Editing a nanobody against a bacterial proteophosphoglycan

The surface this nanobody covers combines a helix bearing aromatic, aliphatic and charged side chains, strands that offer hydrophobic patches, and an acidic chain end. It belongs to a proteophosphoglycan from Gammaproteobacteria, of which the sequence here may be a single domain.

Target sequence: MNLSELEKLLKNQKQAPVELWNPPYCGEMDMLLKSDGSWWHQGSPILRHNLVKLFSRIIKKESEKYFLVTPVEKFAIQVEDAPFLAIDFQQVEDKQQPNPWLVFETNVGDLVQLNQKHALVLKAAPANSDTQQPYIQVRANLEAKLARSVFYHLVELGEIYQKNNQQRLRVPSGSYWFDLGAIE

Starting nanobody: QVQLQESGGGLVQAGGSLRLSCAVSGSISSQIKVGWYRQAPGKQREFVASIKGGDKINYRDSVKGRFTISRDNAKNTVYLQMNSLKPEDTAVYYCNAIVFSGGESYSFRSYWGQGTQVTVSS

Modelled complex:
Amino acid sequence: MNLSELEKLLKNQKQAPVELWNPPYCGEMDMLLKSDGSWWHQGSPILRHNLVKLFSRIIKKESEKYFLVTPVEKFAIQVEDAPFLAIDFQQVEDKQQPNPWLVFETNVGDLVQLNQKHALVLKAAPANSDTQQPYIQVRANLEAKLARSVFYHLVELGEIYQKNNQQRLRVPSGSYWFDLGAIE
Amino acid sequence: QVQLQESGGGLVQAGGSLRLSCAVSGSISSQIKVGWYRQAPGKQREFVASIKGGDKINYRDSVKGRFTISRDNAKNTVYLQMNSLKPEDTAVYYCNAIVFSGGESYSFRSYWGQGTQVTVSS
């Protein structure tokens, strides 16, 4: 299936959660989601931002594999790290909270409030098990990797704290605190 | 390497003032913030204040309005002006700098000064 056929299929698609769809597997699509947030089809970048946003709504992750899913077809795609990239965040004041909320923006336009439901976690990246890298939960089991510059700005808001005689950094969002990792 | 040297601690009566200084030297191109922490005997080291870029300032709630952090970029020195001191402010005060590691990792390091004793008598 080419991009034009997929776009036509999705253009008038009424909204439904992809978790409700269980279509047959129809093979691999030559689609690569790179760690820099760019989408590549058949070796060429998809330059139409609206198209990337459209396809981003139908990503499903099953058993560490990624798919684009419609009501009738499921295609395997390749994802280098995470399907989304957090490219910015803002501090949103809330008088009922001791700290501002941190609200992240993804490369595909998601806005995600950092809280207990959408937590920040440090874990090994797929290509490098020796280092911890920061991810946020966007929806279902899909995550966004934090861009390095976004993480650096996040660290600016943090404070050092002691845990089990180890120095670590943490940052607040609302009433919650999130670990940013051990101090070297 | 970043090196931090603190000065300005001492003994002061409650209600008095002290100014702590932290001279920052070494490679500072990747340095992102400087802060003050303190540790009383038998307690965990705790955050007091931090400054980045001269205008991104944070304080521990218990010191807001009494302590002021500032930075002299020409001298690479960070100051902590402590006014209206209370016996509960008694601690060893440490200067800290956070520096991001190079490369593709999301690593960072901190550097600590030797600490300076502040004692507030009643």

Residues are numbered sequentially along each chain, without an antibody numbering scheme. Every structure and every effect on binding described here comes from computation, and none is measured. Each mutant carries edits to the binder and is compared with the parent sequence, meaning the best design up to that point.

1. What happens when CDR3 takes p.Phe100Tyr, p.Phe108Lys and p.Ser110Asp together? Result: the mutant ranks far lower, and no reliable complex is predicted. In the parent sequence, binder Phe100 rests on target Val155, and binder Phe108 lies against target Phe151, Val155, Leu169 and Ile183. Putting a charged lysine into that hydrophobic patch is a plausible cause, although the other edits may share the blame.

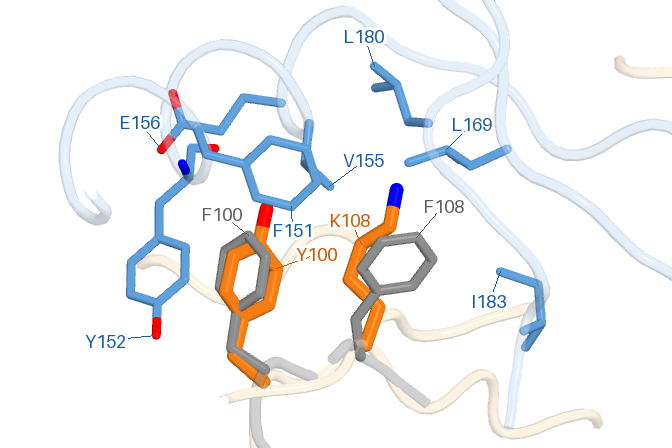
Edits p.Phe108Lys and p.Phe100Tyr are overlaid on the parent's pose, with old side chains gray, new ones orange, and target residues, including Phe151, Val155 and Leu169, blue. Each close-up shows one of several predicted models, with close polar atoms joined by dashes; a bond that most other predictions lack is treated as absent in the text.

2. How does the binder respond to p.Lys52Thr, p.Glu104Trp and p.Ser105Thr? Result: the set is predicted to be tolerated, with no gain, and is not kept. Binder Thr52 still touches target Glu156 but cannot form lysine's salt bridge. Meanwhile, binder Trp104 settles against target Arg148, and binder Thr105 makes a backbone hydrogen bond to target Tyr152. Gains and losses may cancel.

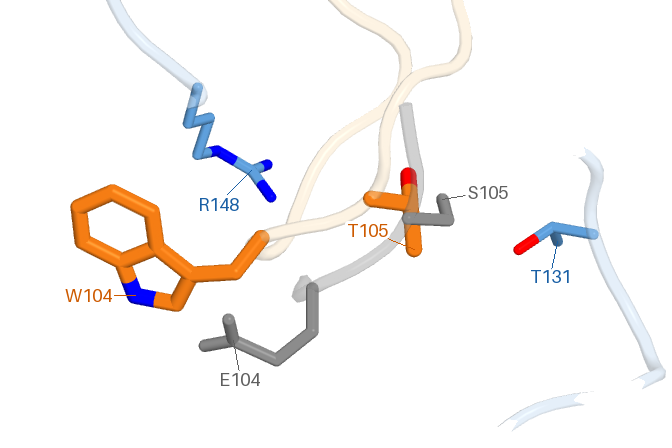
Edits p.Ser105Thr and p.Glu104Trp appear with target Thr131 and Arg148.

3. What should we expect from p.Asn96His, p.Gly102Asp and p.Ser110Val? Result: the combination is computed to be unfavorable. Binder Val110 gains packing against target Ile183, while the new histidine and aspartate make little or no contact. Elsewhere, binder Lys33 loses its hydrogen bond to target Gly158, and binder Ile98 and Phe108 come away from target Ile160 and Ile183, respectively. The new packing seems a poor exchange for these contacts.

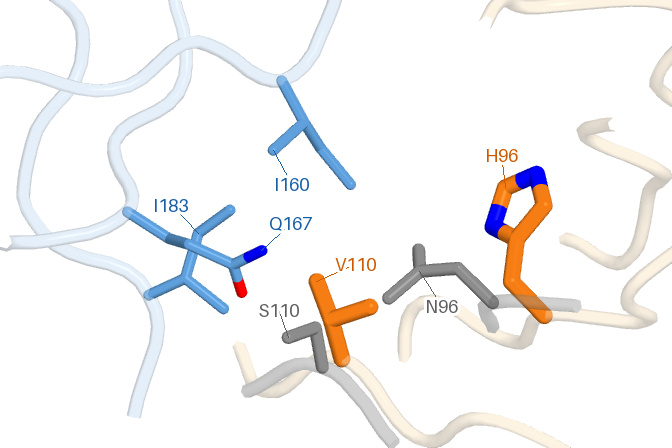
Edits p.Ser110Val and p.Asn96His are shown with target Ile160, Gln167 and Ile183.

4. What does p.Lys33Ser do on its own in CDR1? Result: it is predicted to be severely damaging. Binder Lys33 donates a hydrogen bond to the backbone of target Gly158, and with serine there the nanobody cannot be placed with confidence. Serine can also donate a hydrogen bond, but it is probably too short to span the gap.

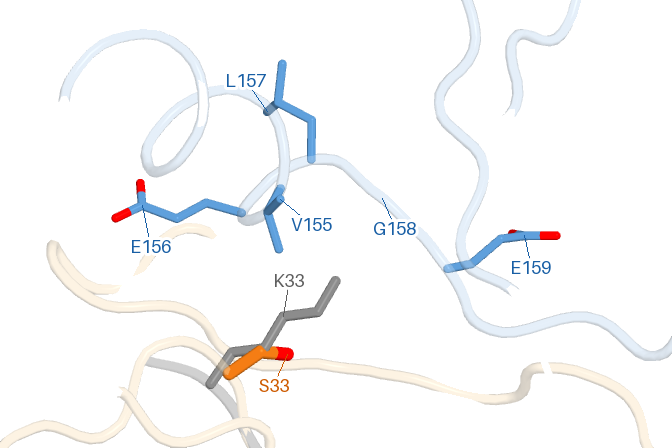
Edit p.Lys33Ser is overlaid on the parent's pose beside target Val155 through Glu159.

5. How does p.Tyr106Arg fare in the middle of CDR3? Result: the mutant ranks lower. Binder Tyr106 nestles among target Gln133, Pro134, Lys145, Ala147, Arg148 and Phe151, and hydrogen-bonds to the backbone of target Leu146. Arginine retains only the Phe151 contact. A flexible cation probably fits this site less well than a ring, especially with basic target residues nearby.

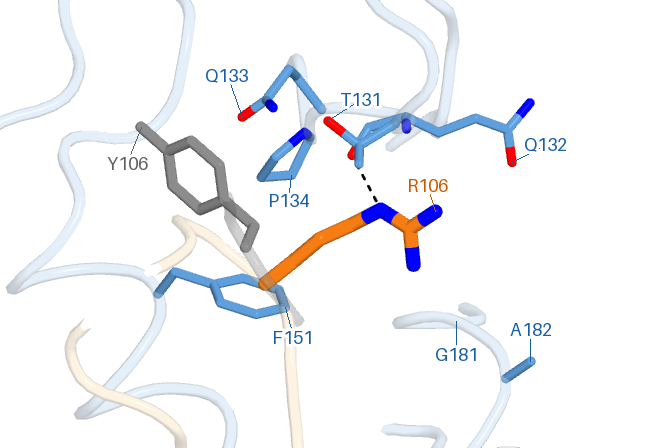
Edit p.Tyr106Arg is drawn with target Gln133, Pro134 and Phe151.

6. Where do p.Asn96Phe, p.Phe100Ile and p.Tyr106Ser take the design? Result: they are computed to be strongly unfavorable, leaving no trustworthy binding geometry. Serine is too small to reproduce the broad packing of binder Tyr106, which offers one explanation. However, the other edits alter side chains near target Ile160 and Val155, so the effects cannot be separated.

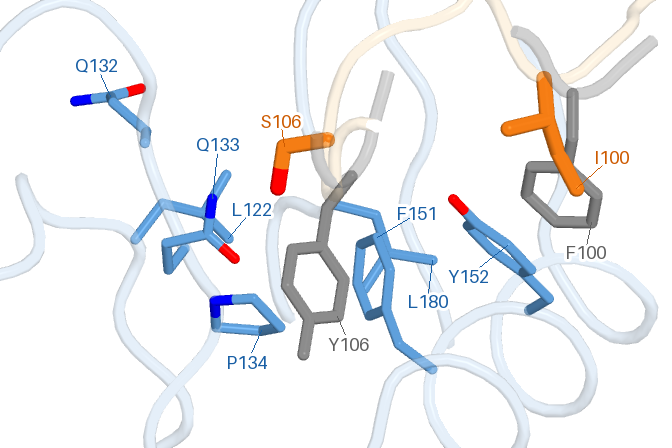
Edits p.Tyr106Ser and p.Phe100Ile appear with target Gln133, Pro134, Phe151 and Tyr152.

7. What follows from removing a hydroxyl group with p.Ser110Ala? Result: the edit is predicted to be advantageous, and this mutant becomes the parent sequence. Binder Ser110 only grazes the target, whereas alanine packs against target Ile183. Binder Glu104 also gains a salt bridge to target Arg148, and binder Phe108 reaches target Gly181. A methyl group likely suits the neighboring isoleucine better than a hydroxyl that needs a polar partner.

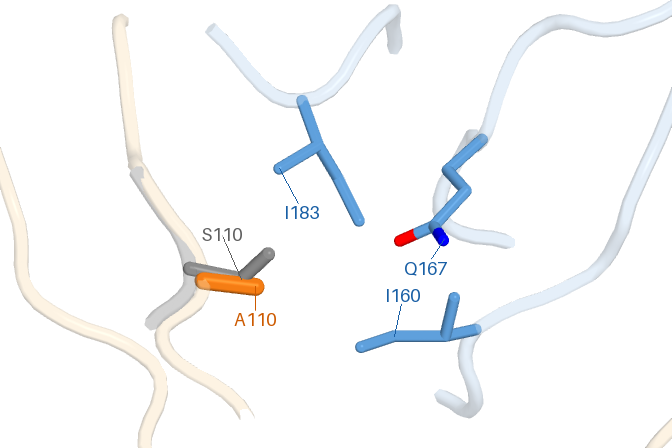
Edit p.Ser110Ala is shown with target Ile160, Gln167 and Ile183.

8. And if p.Phe108Val exchanges an aromatic ring for a short, branched side chain? Result: the mutant ranks higher and is carried forward. Of the hydrophobic patch that phenylalanine covers, binder Val108 keeps only target Leu169, but the backbone-to-backbone hydrogen bond with target Glu184 survives. Binder Asn58 gains a hydrogen bond to the backbone of target Glu156, while binder Glu104 loses its salt bridge. These contacts do not readily explain the improvement; perhaps the smaller residue lets the loop sit more comfortably.

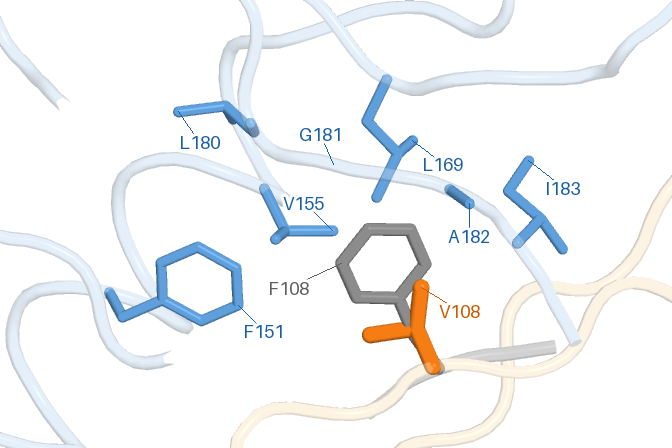
Edit p.Phe108Val is drawn with target Phe151, Val155, Leu169 and Ile183.

9. What comes of redistributing charge through p.Lys56Thr, p.Ile98Lys and p.Ser107Asp? Result: the set is predicted to be highly damaging. Binder position 56 loses its salt bridge to target Glu156, and position 107 its hydrogen bond to target Glu184. Binder Lys98 touches target Val155 and Leu169 as well as Ile160, but brings a charge among these nonpolar groups. That burial, the lost polar bonds, or repulsion between the new aspartate and target Glu184 could each contribute.

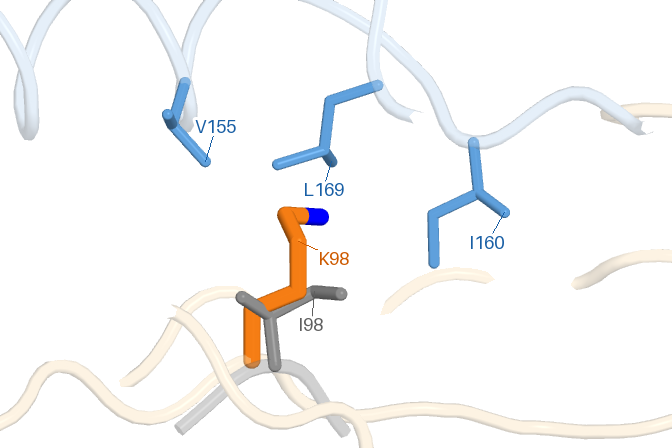
Edit p.Ile98Lys appears with target Val155, Ile160 and Leu169.

10. Does moving a side-chain branch with p.Ile98Leu make a difference? Result: the mutant ranks about level with the parent sequence, which keeps isoleucine. Either binder residue lies against target Ile160, suggesting that this contact accepts aliphatic side chains of similar size despite their different shapes.

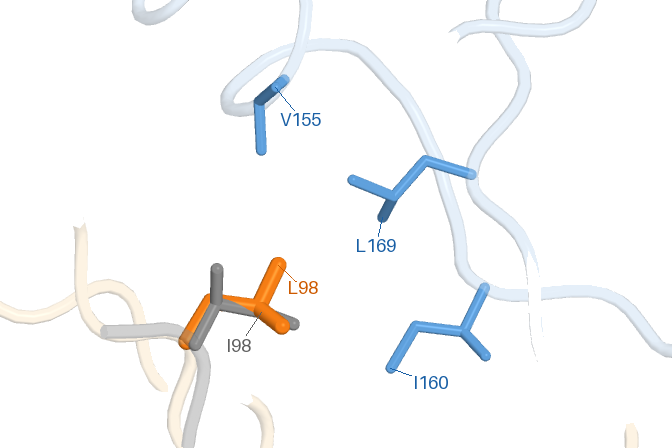
Edit p.Ile98Leu is shown with target Val155, Ile160 and Leu169.

11. How do p.Ser50Arg, p.Lys52Arg and p.Tyr106Trp perform together? Result: the mutant ranks far lower. Binder Arg50 gains hydrogen bonds to the backbone of target Leu157 and Gly158, but target Glu156 loses its salt bridges to binder positions 52 and 56 and its hydrogen bond to binder Asn58. Binder Trp106 preserves tyrosine's packing without the bond to target Leu146. The disrupted polar network may outweigh the additions, though no single edit can be blamed.

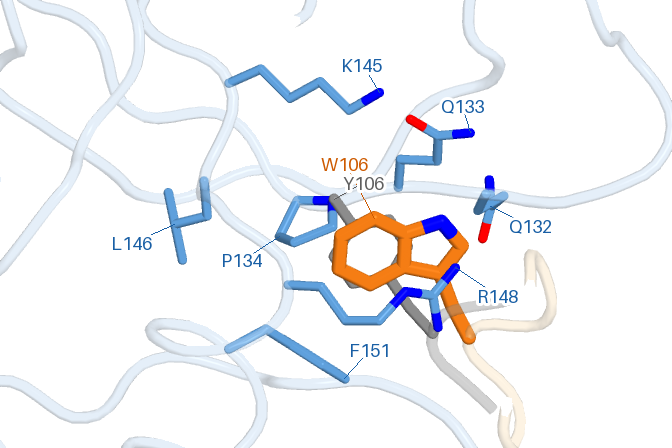
Edit p.Tyr106Trp is drawn with target Gln133, Pro134, Leu146, Arg148 and Phe151.

12. What about p.Ser50Glu, p.Tyr106Glu and p.Ala110His? Result: this combination is computed to be very unfavorable, and no dependable complex emerges. Reasoning from the parent sequence, glutamate removes the ring that binder position 106 sets against target Pro134 and Phe151, and histidine may crowd target Ile183. Binder Ser50 has no steady contact to lose, but an acid there could be repelled by target Glu156 or Glu159.

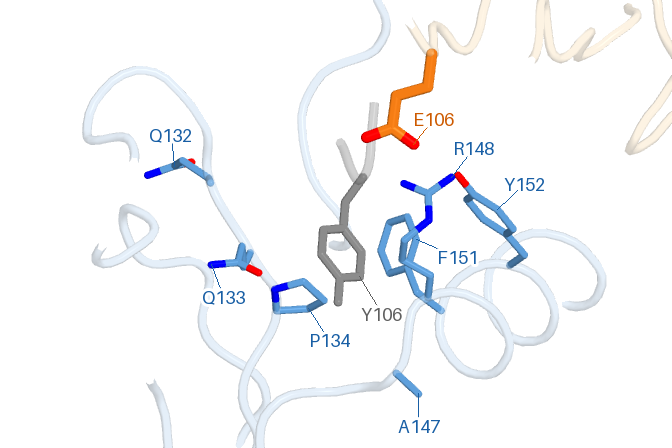
Edit p.Tyr106Glu is overlaid on the parent's pose near target Gln133, Pro134, Arg148 and Phe151.

13. What is the effect of adding a positive charge with p.Ser107Arg? Result: the edit is predicted to be tolerated, without benefit, and is not retained. Binder Ser107 hydrogen-bonds to target Glu184, so one might expect arginine to form a salt bridge there. Instead it merely brushes target Thr131, which suggests that the serine's bond is dispensable.

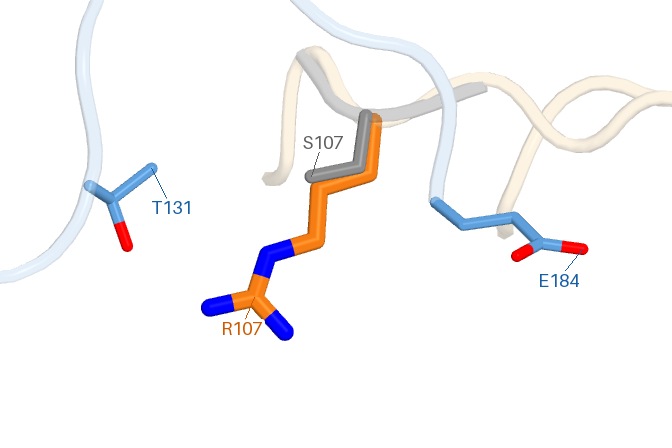
Edit p.Ser107Arg appears with target Thr131 and Glu184.

14. How does a larger nonpolar residue, introduced by p.Ala110Val, compare? Result: it is computed to be unfavorable. Binder Val110 keeps alanine's contact with target Ile183 and adds target Ile160, but binder Val108 loses its hold on target Leu169. Mutant 3 also has valine at 110 and loses packing at 108, so the extra bulk may displace the neighboring part of the loop.

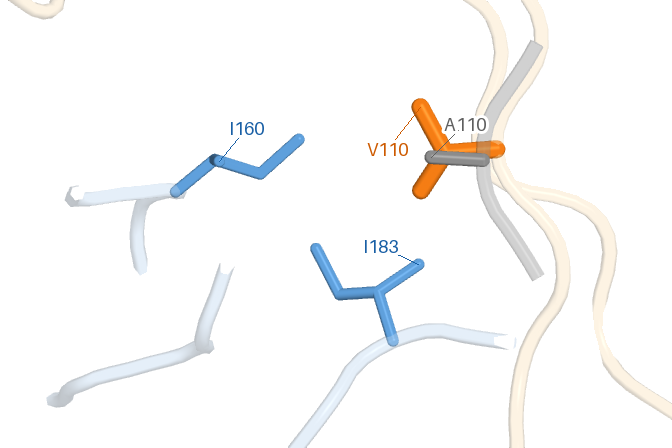
Edit p.Ala110Val is shown with target Ile160 and Ile183.

15. What happens next door with p.Arg109His? Result: the ranking is essentially unchanged, and arginine stays. Binder His109 still leans on target Glu184 but lacks arginine's salt bridge. That bridge may be worth little, as is often the case for charge pairs that water can reach.

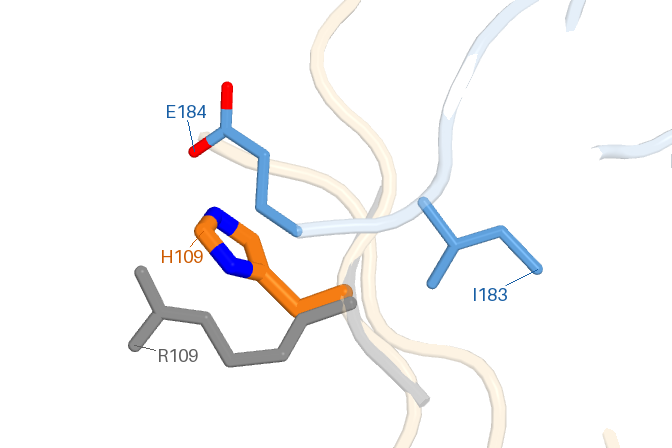
Edit p.Arg109His is drawn with target Ile183 and Glu184.

16. How does CDR3 respond to p.Phe100Arg, p.Ser105Pro and p.Tyr106Pro? Result: the set is computed to be favorable, and all three edits enter the parent sequence. Binder position 105 exchanges backbone hydrogen bonds to target Arg148 and Tyr152 for packing against target Ala125, Thr131 and Gln133. Binder Pro106 gives up tyrosine's bond to target Leu146 and sits on target Arg148, Phe151 and Tyr152. Binder Arg100 keeps target Tyr152 but leaves Val155, while binder Ile32 now meets both, along with target Glu156. Because proline restricts the backbone, the pair may hold the loop in a shape that no longer needs tyrosine, but the credit belongs to the edits as a group.

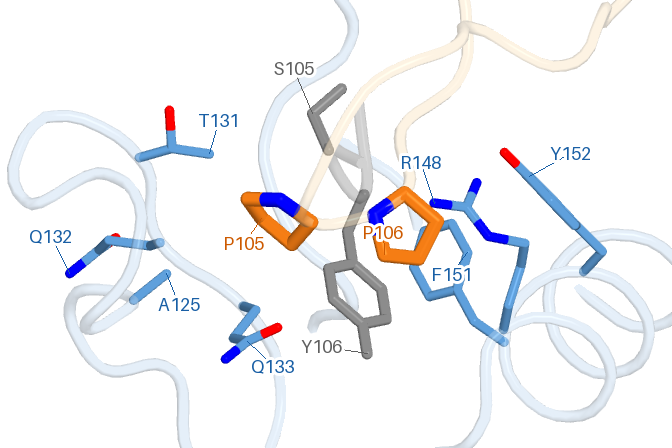
Edits p.Tyr106Pro and p.Ser105Pro appear with target Ala125, Thr131, Gln133, Arg148, Phe151 and Tyr152.

17. What do p.Ile32Leu, p.Lys56Gly and p.Ser101Asn do across the three CDRs? Result: they are predicted to be tolerated, leaving the parent sequence in place. Binder Leu32 keeps target Tyr152 and Val155 while losing Glu156, and binder Asn101 reproduces serine's hydrogen bonds to target Tyr152 and Glu184. Binder Lys56 by now only skims target Glu156, so removing its side chain probably costs little.

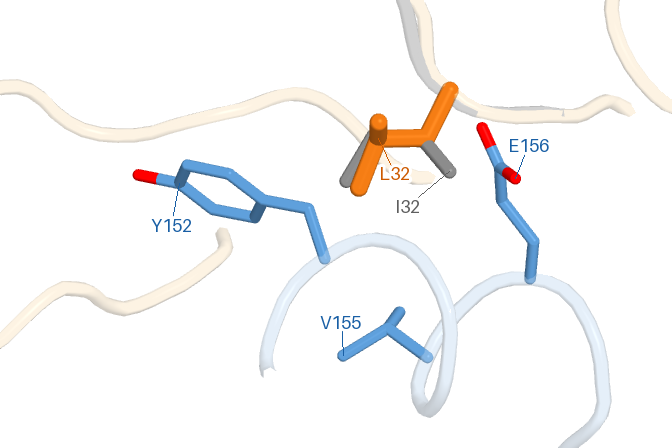
Edit p.Ile32Leu is shown with target Tyr152, Val155 and Glu156.

18. How does p.Ser107Arg behave now that it follows two prolines? Result: the mutant again ranks about the same and is not adopted. This time binder Arg107 does form a salt bridge to target Glu184, and it packs against target Thr131 while preserving the backbone hydrogen bond to target Tyr152. The cost of ordering and desolvating a long side chain may offset these additions.

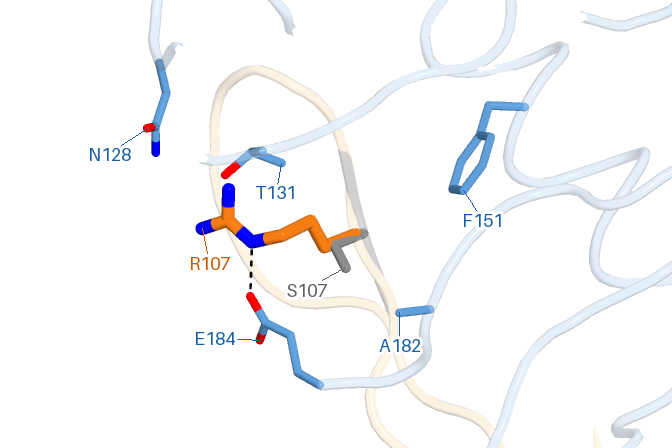
Edit p.Ser107Arg is drawn with target Asn128, Thr131, Phe151, Ala182 and Glu184.

The best design overall is mutant 16, which carries p.Phe100Arg, p.Ser105Pro, p.Tyr106Pro, p.Phe108Val and p.Ser110Ala. It ranks far higher than the starting nanobody, and its interface is predicted with confidence.

Final sequence: QVQLQESGGGLVQAGGSLRLSCAVSGSISSQIKVGWYRQAPGKQREFVASIKGGDKINYRDSVKGRFTISRDNAKNTVYLQMNSLKPEDTAVYYCNAIVRSGGEPPSVRAYWGQGTQVTVSS

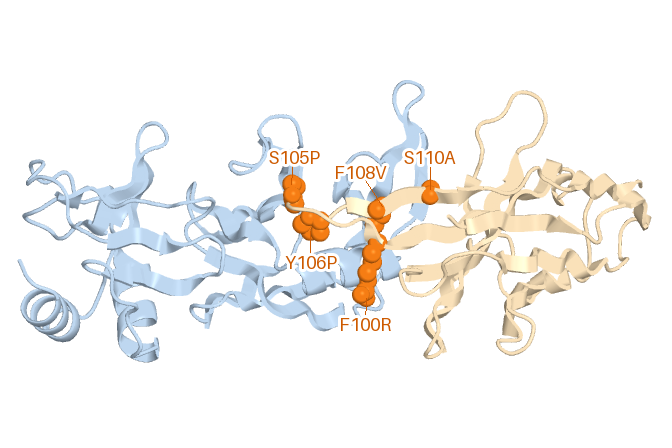
The whole final complex shows the target in pale blue and the binder in pale orange, with side chains that differ from the start as orange spheres.

So what does this target want from a binder? Around target Val155 to Gly158, the predictions favor long, positively charged hydrogen-bond donors: binder Lys33 reaches the backbone, and binder Lys52 pairs with target Glu156. The case for Lys33 is firmer, since threonine at 52 is tolerated in one combination. Nearby, binder Tyr37, Trp112 and an aliphatic residue at 98 cover target Ile160, and binder Phe47 rests on target Glu159, although the framework residues are untested.

In CDR3, the predictions favor compact nonpolar side chains: valine at 108 against target Leu169, with its backbone bonded to target Glu184, and alanine at 110 against target Ile183. Binder position 106 does best with a ring against target Arg148 and Phe151, either tyrosine or, better still, proline accompanied by Pro105 and Arg100. In that arrangement, binder Ile32 joins CDR3 in covering target Tyr152 and Val155.

The predictions argue against serine at binder position 33, arginine at 106 and valine at 110 and, less certainly because those edits come in combinations, against charges at 98 or 108 and paired arginines at 50 and 52. Salt bridges from binder positions 107 or 109 to target Glu184 bring no clear computed benefit, so an added contact is best judged together with what it does to its neighbors.